# A minibinder on the surface of RibT

The binder covered a largely helical patch on the riboflavin biosynthesis protein RibT from Sinobaca, where methionine, isoleucine and leucine side chains lay among positively charged residues.

The target sequence: MFMKFKPAQRKIAMGLLSYTPEEKSIKLLLETVQKYETESSWELFLWKEKEDIVGVIGIVNETENTVRLQHLCINPSYRGEGLGRKMVEVMQQRLQKNMVPSDAVKSFLESCQQEETQST

The starting binder, 64 residues long: SPMAFLRRWLAADFGEPGREVIEAAEKGDREALSQLDELAKALSDEPPKRVMYELMKKHGYKPQ

Folding the sequences together gives this model.
Amino acid sequence: MFMKFKPAQRKIAMGLLSYTPEEKSIKLLLETVQKYETESSWELFLWKEKEDIVGVIGIVNETENTVRLQHLCINPSYRGEGLGRKMVEVMQQRLQKNMVPSDAVKSFLESCQQEETQST
Amino acid sequence: SPMAFLRRWLAADFGEPGREVIEAAEKGDREALSQLDELAKALSDEPPKRVMYELMKKHGYKPQ
Repeated sequence: MFMKFKPAQRKIAMGLLSYTPEEKSIKLLLETVQKYETESSWELFLWKEKEDIVGVIGIVNETENTVRLQHLCINPSYRGEGLGRKMVEVMQQRLQKNMVPSDAVKSFLESCQQEETQST
Repeated sequence: SPMAFLRRWLAADFGEPGREVIEAAEKGDREALSQLDELAKALSDEPPKRVMYELMKKHGYKPQ
């Protein structure tokens, strides 16, 4: 379930964002979190499974009808369970806007959309 | 030891960026020490912050 990012959760958010290839250093992680804290078009949400925060989704509001998916990061222990697709679906329903991926997220989103099935 | 604690804490919470920054900072790299200074200001966890400040002091880096 999604909860809106708050500054008290900065450490957990940085840890999850560090799984993103473009977040290569502590400096870049701090800059990214500061954008989510200070820029009104940048919103970060945490995904909680039971008692654990296991994922983050970051969006940038571009127009009244369009958001950009900037970050989609999942704790490695929870990958392969379709969680990334579920997070995107729930966020799209919540926002009621067109969601476009950034280049950095595109291949991850494609991977989540190609979940294993033997009986499609 | 305090340094072993800080290494584990940075690696556990920040992964490869955490391991890289502490490795460079222990060698006195000024950019790495600057990044630890920024991190210490951004976080509220006092035990790691104290060890970061001691490491900065050891290398003559003055926190902002």

One helical stretch of the target carried R10, K11 and M14, another carried I26, K27, L29 and L30, and a loop between them held K24 and S25. Each mutant was made from the baseline, the best design up to that point, and compared with it. The structures were modeled, so every effect on binding should be read as a prediction and not a measurement.

## The face over target K11, M14 and I26

The first mutant combined L39K and A42Y in the binder's third helix. L39 had rested against target M14, I26 and L30, while the backbone of A42 had hydrogen-bonded to target R10. Set against the baseline, this mutant was predicted to bind far more weakly. It could not be placed reliably on the target. A charge among nonpolar groups or a bulky ring in place of alanine could each have been responsible.

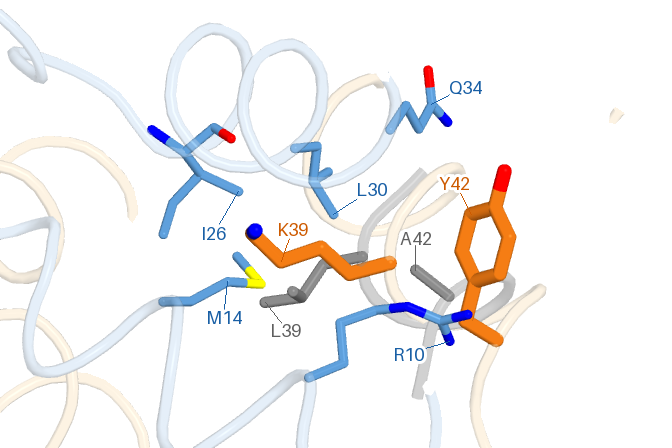
L39K and A42Y are laid onto the earlier pose near target R10, M14, I26 and L30, with old side chains gray, new ones orange and target residues blue. Dashes in these pictures mark polar contacts in a single prediction; the text follows the consensus of the predictions, so the two can differ.

F14T was paired with E20Q. F14, in the binder's first helix, had contacted target K11, M14 and I26, whereas E20, in the second, had only grazed target K24. As a result of the pair, predicted affinity fell sharply. No dependable complex emerged. Threonine was probably too small to replace the ring, although its effect was not isolated.

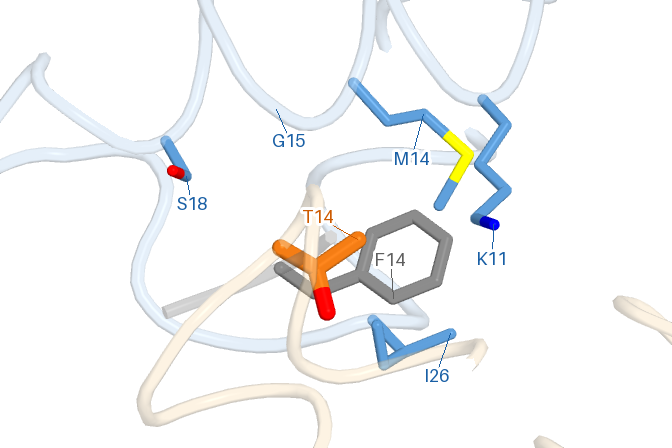
F14T is shown among target K11, M14, G15, S18 and I26.

F14T was then combined with L39Y, changing two binder residues that had both touched target M14 and I26. The binder bearing them underperformed the baseline by a wide predicted margin. Its position on the target was uncertain. Shrinking one side chain and enlarging the other may have spoiled the fit from both sides.

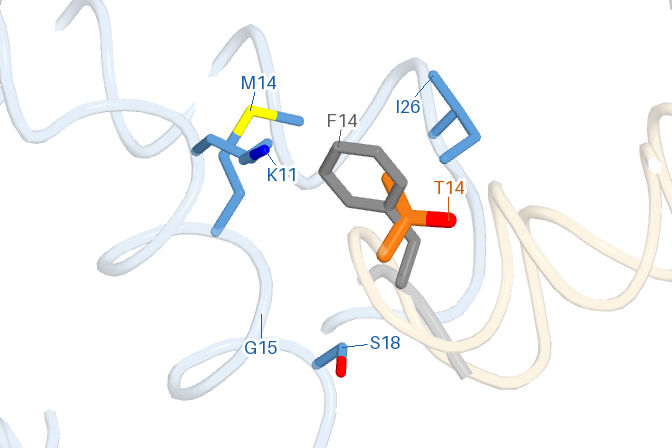
F14T is laid onto the earlier pose beside target K11, M14 and I26.

F14Q alone replaced the ring that had lain against target K11, M14 and I26. Applied to this binder, it yielded a much looser binder in the prediction, with no well-defined placement. A change here was therefore enough by itself, probably because a flexible polar amide could not supply a broad nonpolar face.

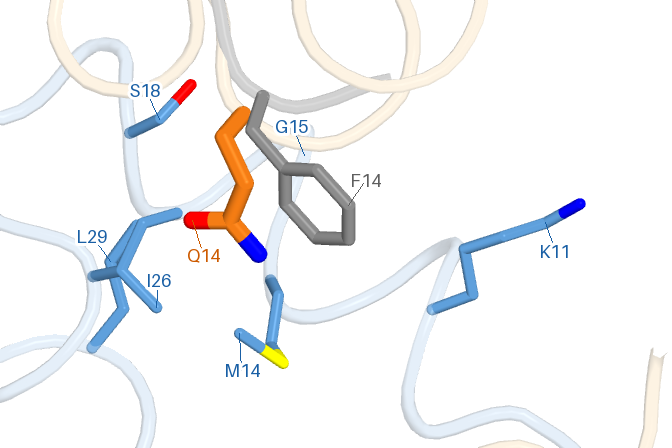
F14Q is laid onto the earlier pose near target K11, M14, I26 and L29.

D13W and L43D altered two binder neighbors of target K11. Both had pressed against that lysine, D13 from the first helix and L43 from a loop, and D13 had also formed a salt bridge with it. The substitutions rendered the binder far less potent in predicted binding. No trustworthy arrangement was found. Tryptophan may have crowded the site, or aspartate may have removed useful cover from the lysine's hydrocarbon stem.

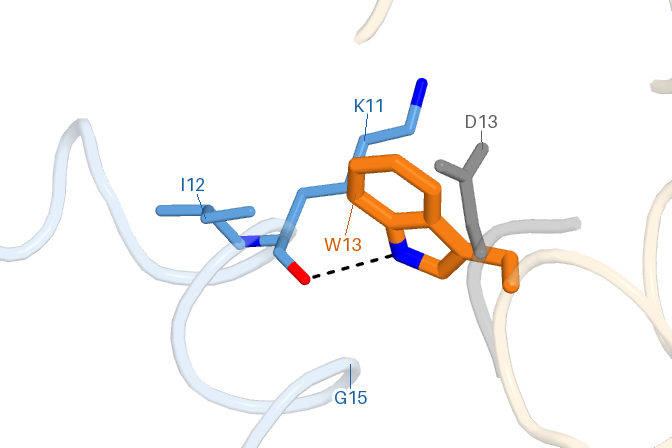
D13W is shown with target K11, I12 and G15.

## The third helix over target I26, K27 and L30

E38Q removed a charge from a third-helix residue that had only brushed target K27 and L30. Compared with the baseline, its predicted binding was about the same, and it was not kept. Q38 still skimmed target L30, suggesting that this peripheral charge contributed little.

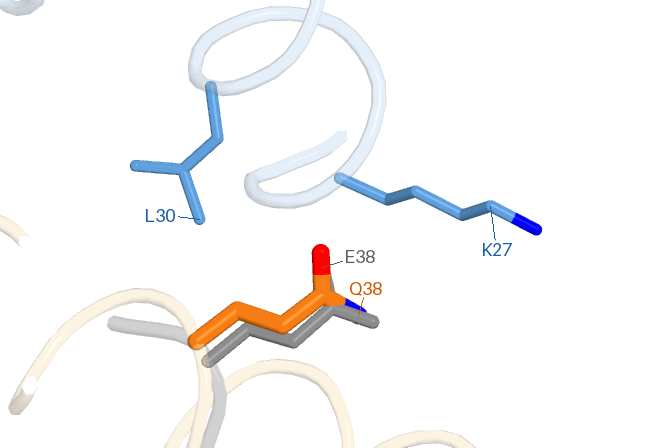
E38Q is shown beside target K27 and L30.

L39M exchanged the leucine against target M14, I26 and L30 for another hydrophobic residue. As a result, computed affinity dropped steeply. The mutant had no reliable binding geometry, so contacts could not explain the loss. Leucine's branched shape may have mattered, since methionine is similar in size but unbranched and more flexible.

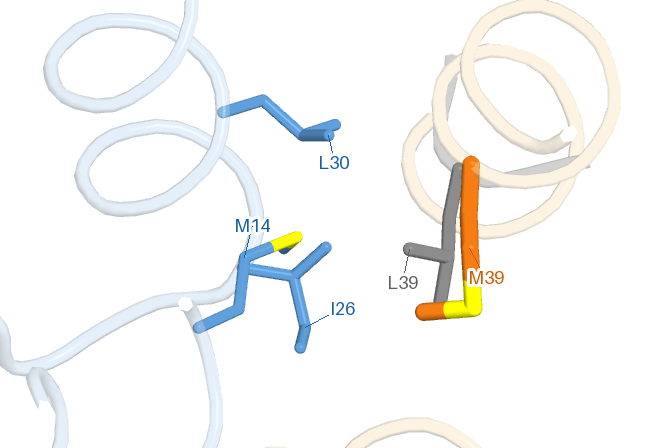
L39M is shown with target M14, I26 and L30.

Q35E and L39E put two acids on the third helix. Q35 had leaned on target I26 and K27 and hydrogen-bonded to their backbone, while L39 had covered the adjacent nonpolar patch. The binder bearing both was predicted to fall far short of the baseline, and its placement was unresolved. Glutamate lacks glutamine's hydrogen-bond donor and is costly to bury, so either substitution could have hurt.

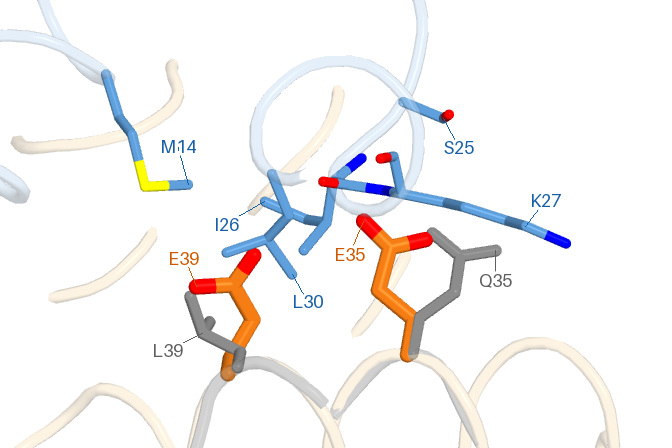
Q35E and L39E are laid onto the earlier pose near target M14, I26, K27 and L30.

## The edges at target K24 and K11

P17D replaced a second-helix proline that had nestled against target K24, S25 and L29. It yielded what was expected to be a far looser binder. No convincing bound arrangement remained. Proline's compact ring may have both fitted this surface and held the binder's backbone in shape.

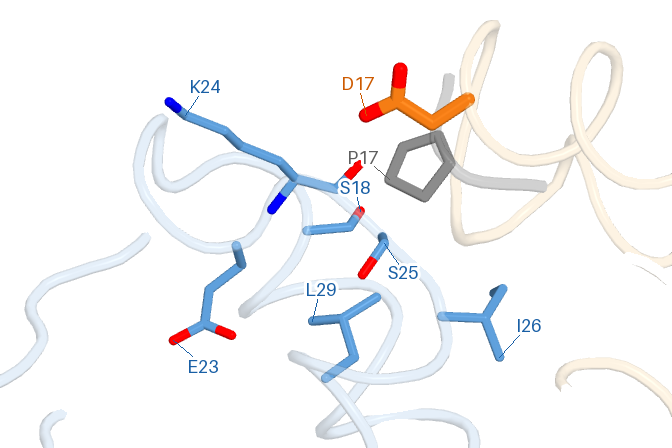
P17D is laid onto the earlier pose near target K24, S25, I26 and L29.

D13N and E20S neutralized two binder acids. D13 had been salt-bridged to target K11, and E20 had lightly touched target K24. Together they rendered the binder far more potent in predicted binding, and this mutant became the baseline. N13 still lay against target K11 without the salt bridge, while S20 made no lasting target contact. These contacts did not explain the gain, and neither substitution could be credited alone.

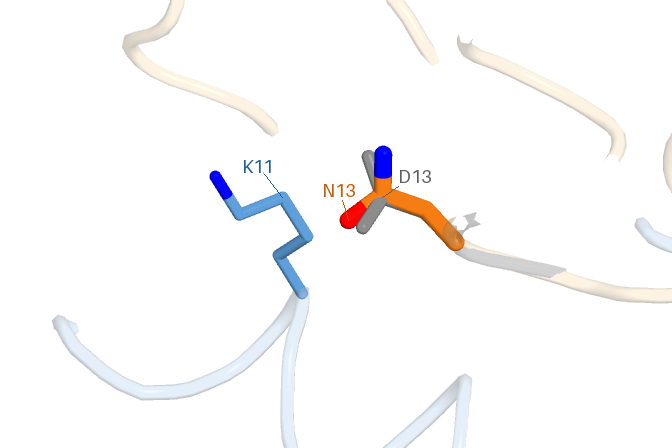
D13N is shown next to target K11.

## The residues surrounding target I26

On the new baseline, Q35Y replaced the glutamine bonded to the backbone of target I26 and K27. Set against that baseline, its modeled binding was far inferior. Y35 touched target K27 but lost the hydrogen bonds and the contact with target I26. Binder E38 also took over from L39 against target L30. The ring apparently could not reproduce the amide's hold on the backbone.

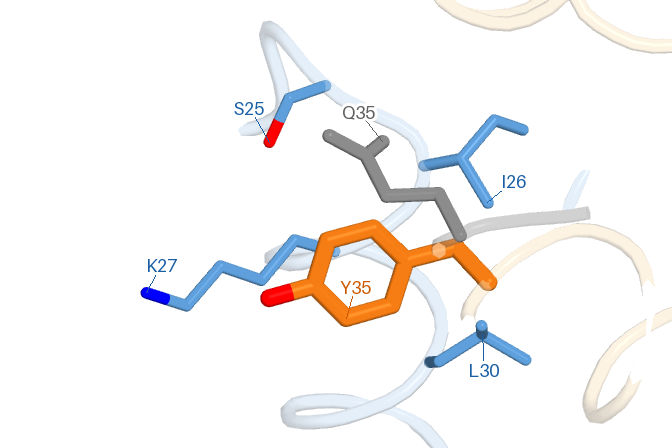
Q35Y is shown with target S25, I26, K27 and L30.

S34A changed a third-helix serine that had made no consistent contact with the target. Predicted affinity held, and the baseline was retained. Alanine made no such contact either, so the hydroxyl seemed dispensable.

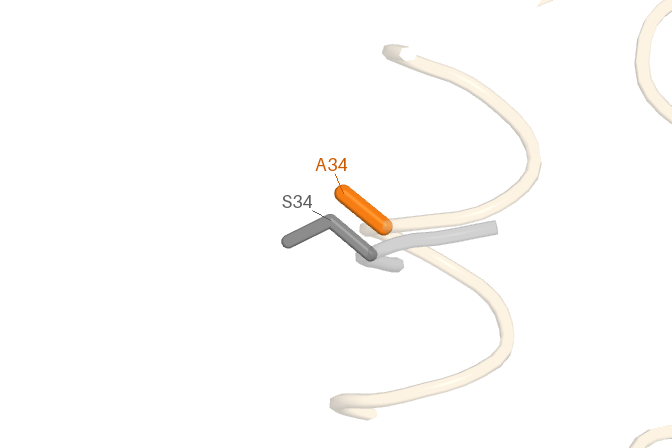
S34A is shown with no target residue close enough to draw.

F14K and P17S were made together. F14 had touched target K11, M14 and I26, and P17 had touched target K24, S25, I26 and L29. The binder bearing them greatly underperformed the baseline in the prediction and could not be positioned with any certainty. Losing both rings probably weakened the packing, and the new lysine may have been repelled by target K11.

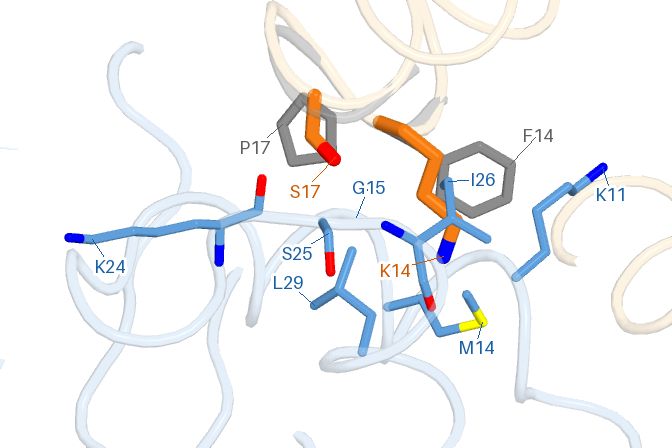
F14K and P17S are laid onto the earlier pose near target K11, M14, K24, S25, I26 and L29.

F14Y added a hydroxyl to the ring that had met target K11, M14 and I26. It yielded a much looser predicted binder. Y14 contacted target M14, G15 and I26 but no longer K11, while binder N13 lost target K11 and binder L39 lost target L30. Taken with the other substitutions here, this suggested a snug site suited to phenylalanine's size and nonpolar character.

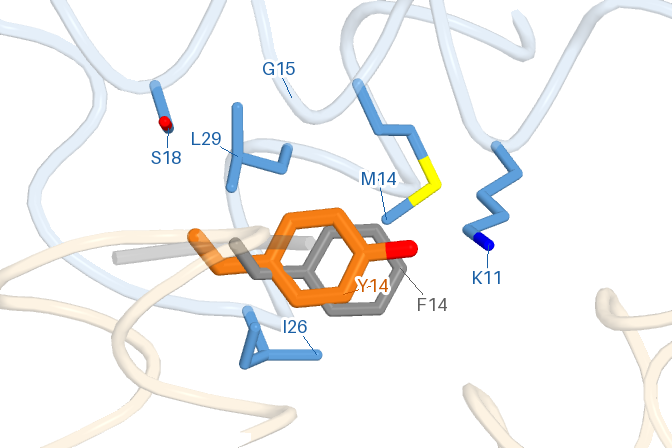
F14Y is shown among target K11, M14, G15 and I26.

Q35M put a nonpolar chain of similar length in place of the amide bonded to target I26 and K27. It rendered the binder less potent in predicted binding. Like tyrosine, methionine kept only the contact with target K27, and binder L39 again left target L30. Both results pointed to the value of glutamine's hydrogen bonds.

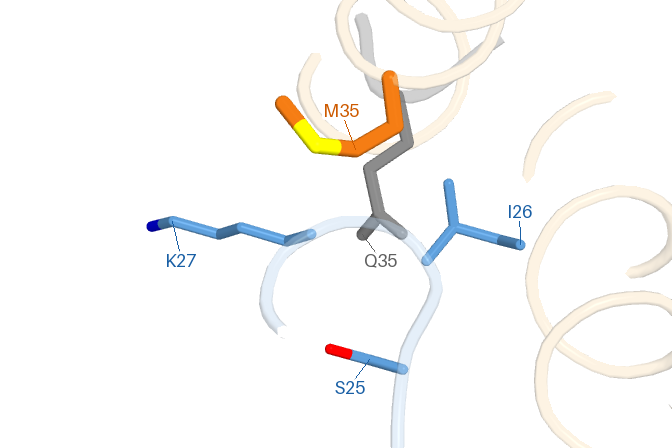
Q35M is shown beside target S25, I26 and K27.

V21F enlarged a second-helix residue that had sat against target I26. Compared with the baseline, its computed binding was far inferior. F21 still touched target I26, so the contacts offered no explanation, though the ring may have been too large for the space.

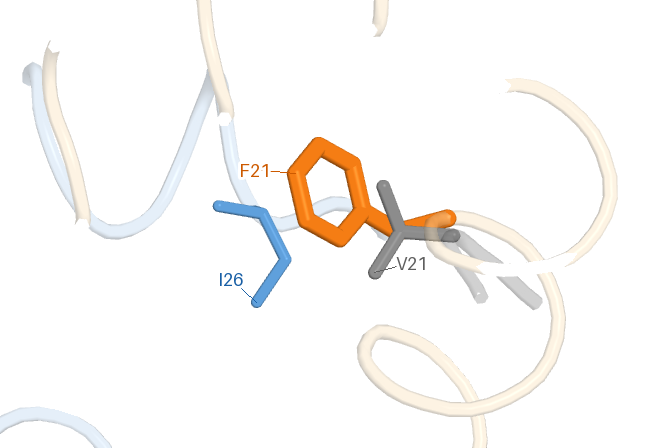
V21F is shown with target I26.

## The binder's loop and fourth helix

P48A replaced a fourth-helix proline that had no persistent target contact. As a result, predicted affinity increased, and the substitution joined the baseline. A48 also stayed off the target, but the nearby binder loop changed its contacts: E46 now lay against target K11 and took over the salt bridge from D45. Removing proline's backbone constraint may have let that loop settle differently.

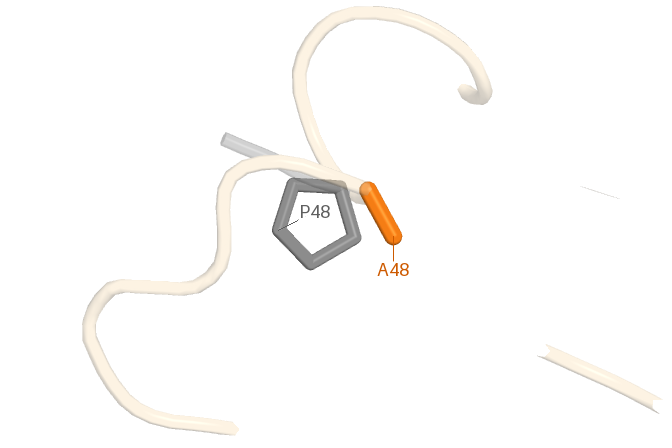
P48A is shown with no target residue near enough to draw.

L43I changed the branching of the loop leucine that had rested on target K11. It left the binder neither more nor less potent in the prediction and was not carried forward. I43 made no regular target contact, binder D45 replaced E46 against target K11, and a salt bridge between binder E31 and target K27 disappeared. The loop seemed able to engage K11 in more than one way.

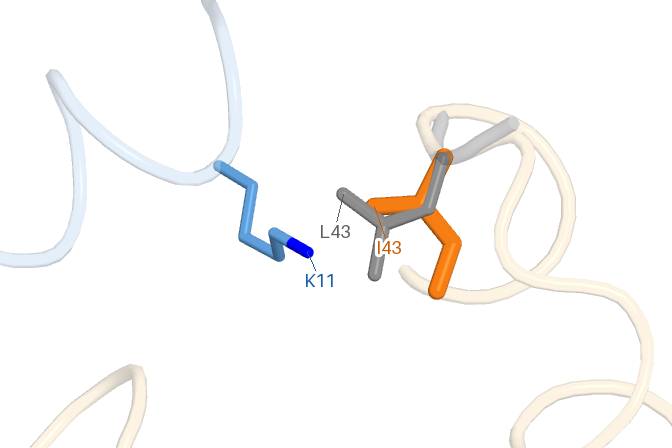
L43I is shown near target K11.

## The interface as a whole

The best design carried D13N, E20S and P48A. It was predicted to bind far better than the starting binder, and its interface was modeled with confidence.

Its sequence: SPMAFLRRWLAANFGEPGRSVIEAAEKGDREALSQLDELAKALSDEPAKRVMYELMKKHGYKPQ

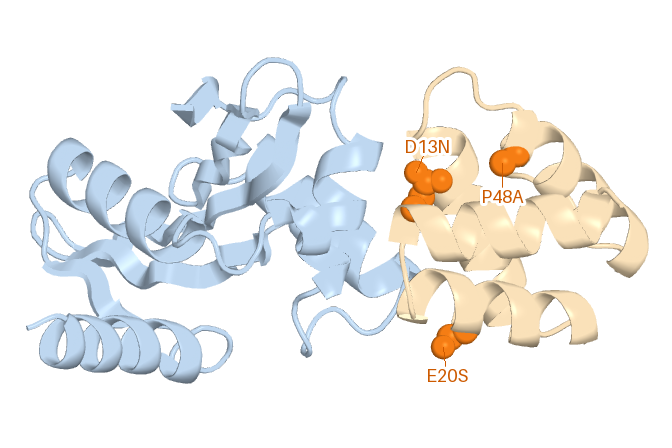
The final complex is shown with the target pale blue, the binder pale orange and the side chains changed by D13N, E20S and P48A as orange spheres.

The predictions favored closely fitted nonpolar side chains over target M14, I26, L29 and L30: phenylalanine at binder position 14, proline at 17, a small valine at 21 and a branched leucine at 39. They also favored glutamine at 35, hydrogen-bonded to the backbone of target I26 and K27. Around target K11, the best design placed binder W9, N13 and L43, with a loop acid supplying the salt bridge. Neutral polar residues at binder positions 13 and 20 were favored as a pair, as was alanine over proline at 48.

The changes to avoid, by these predictions, were added charge, polarity or bulk in the nonpolar center and loss of the amide at 35. Even the conservative F14Y and L39M were strongly disfavored, and the target's many lysines did not make extra acids helpful in the places tried.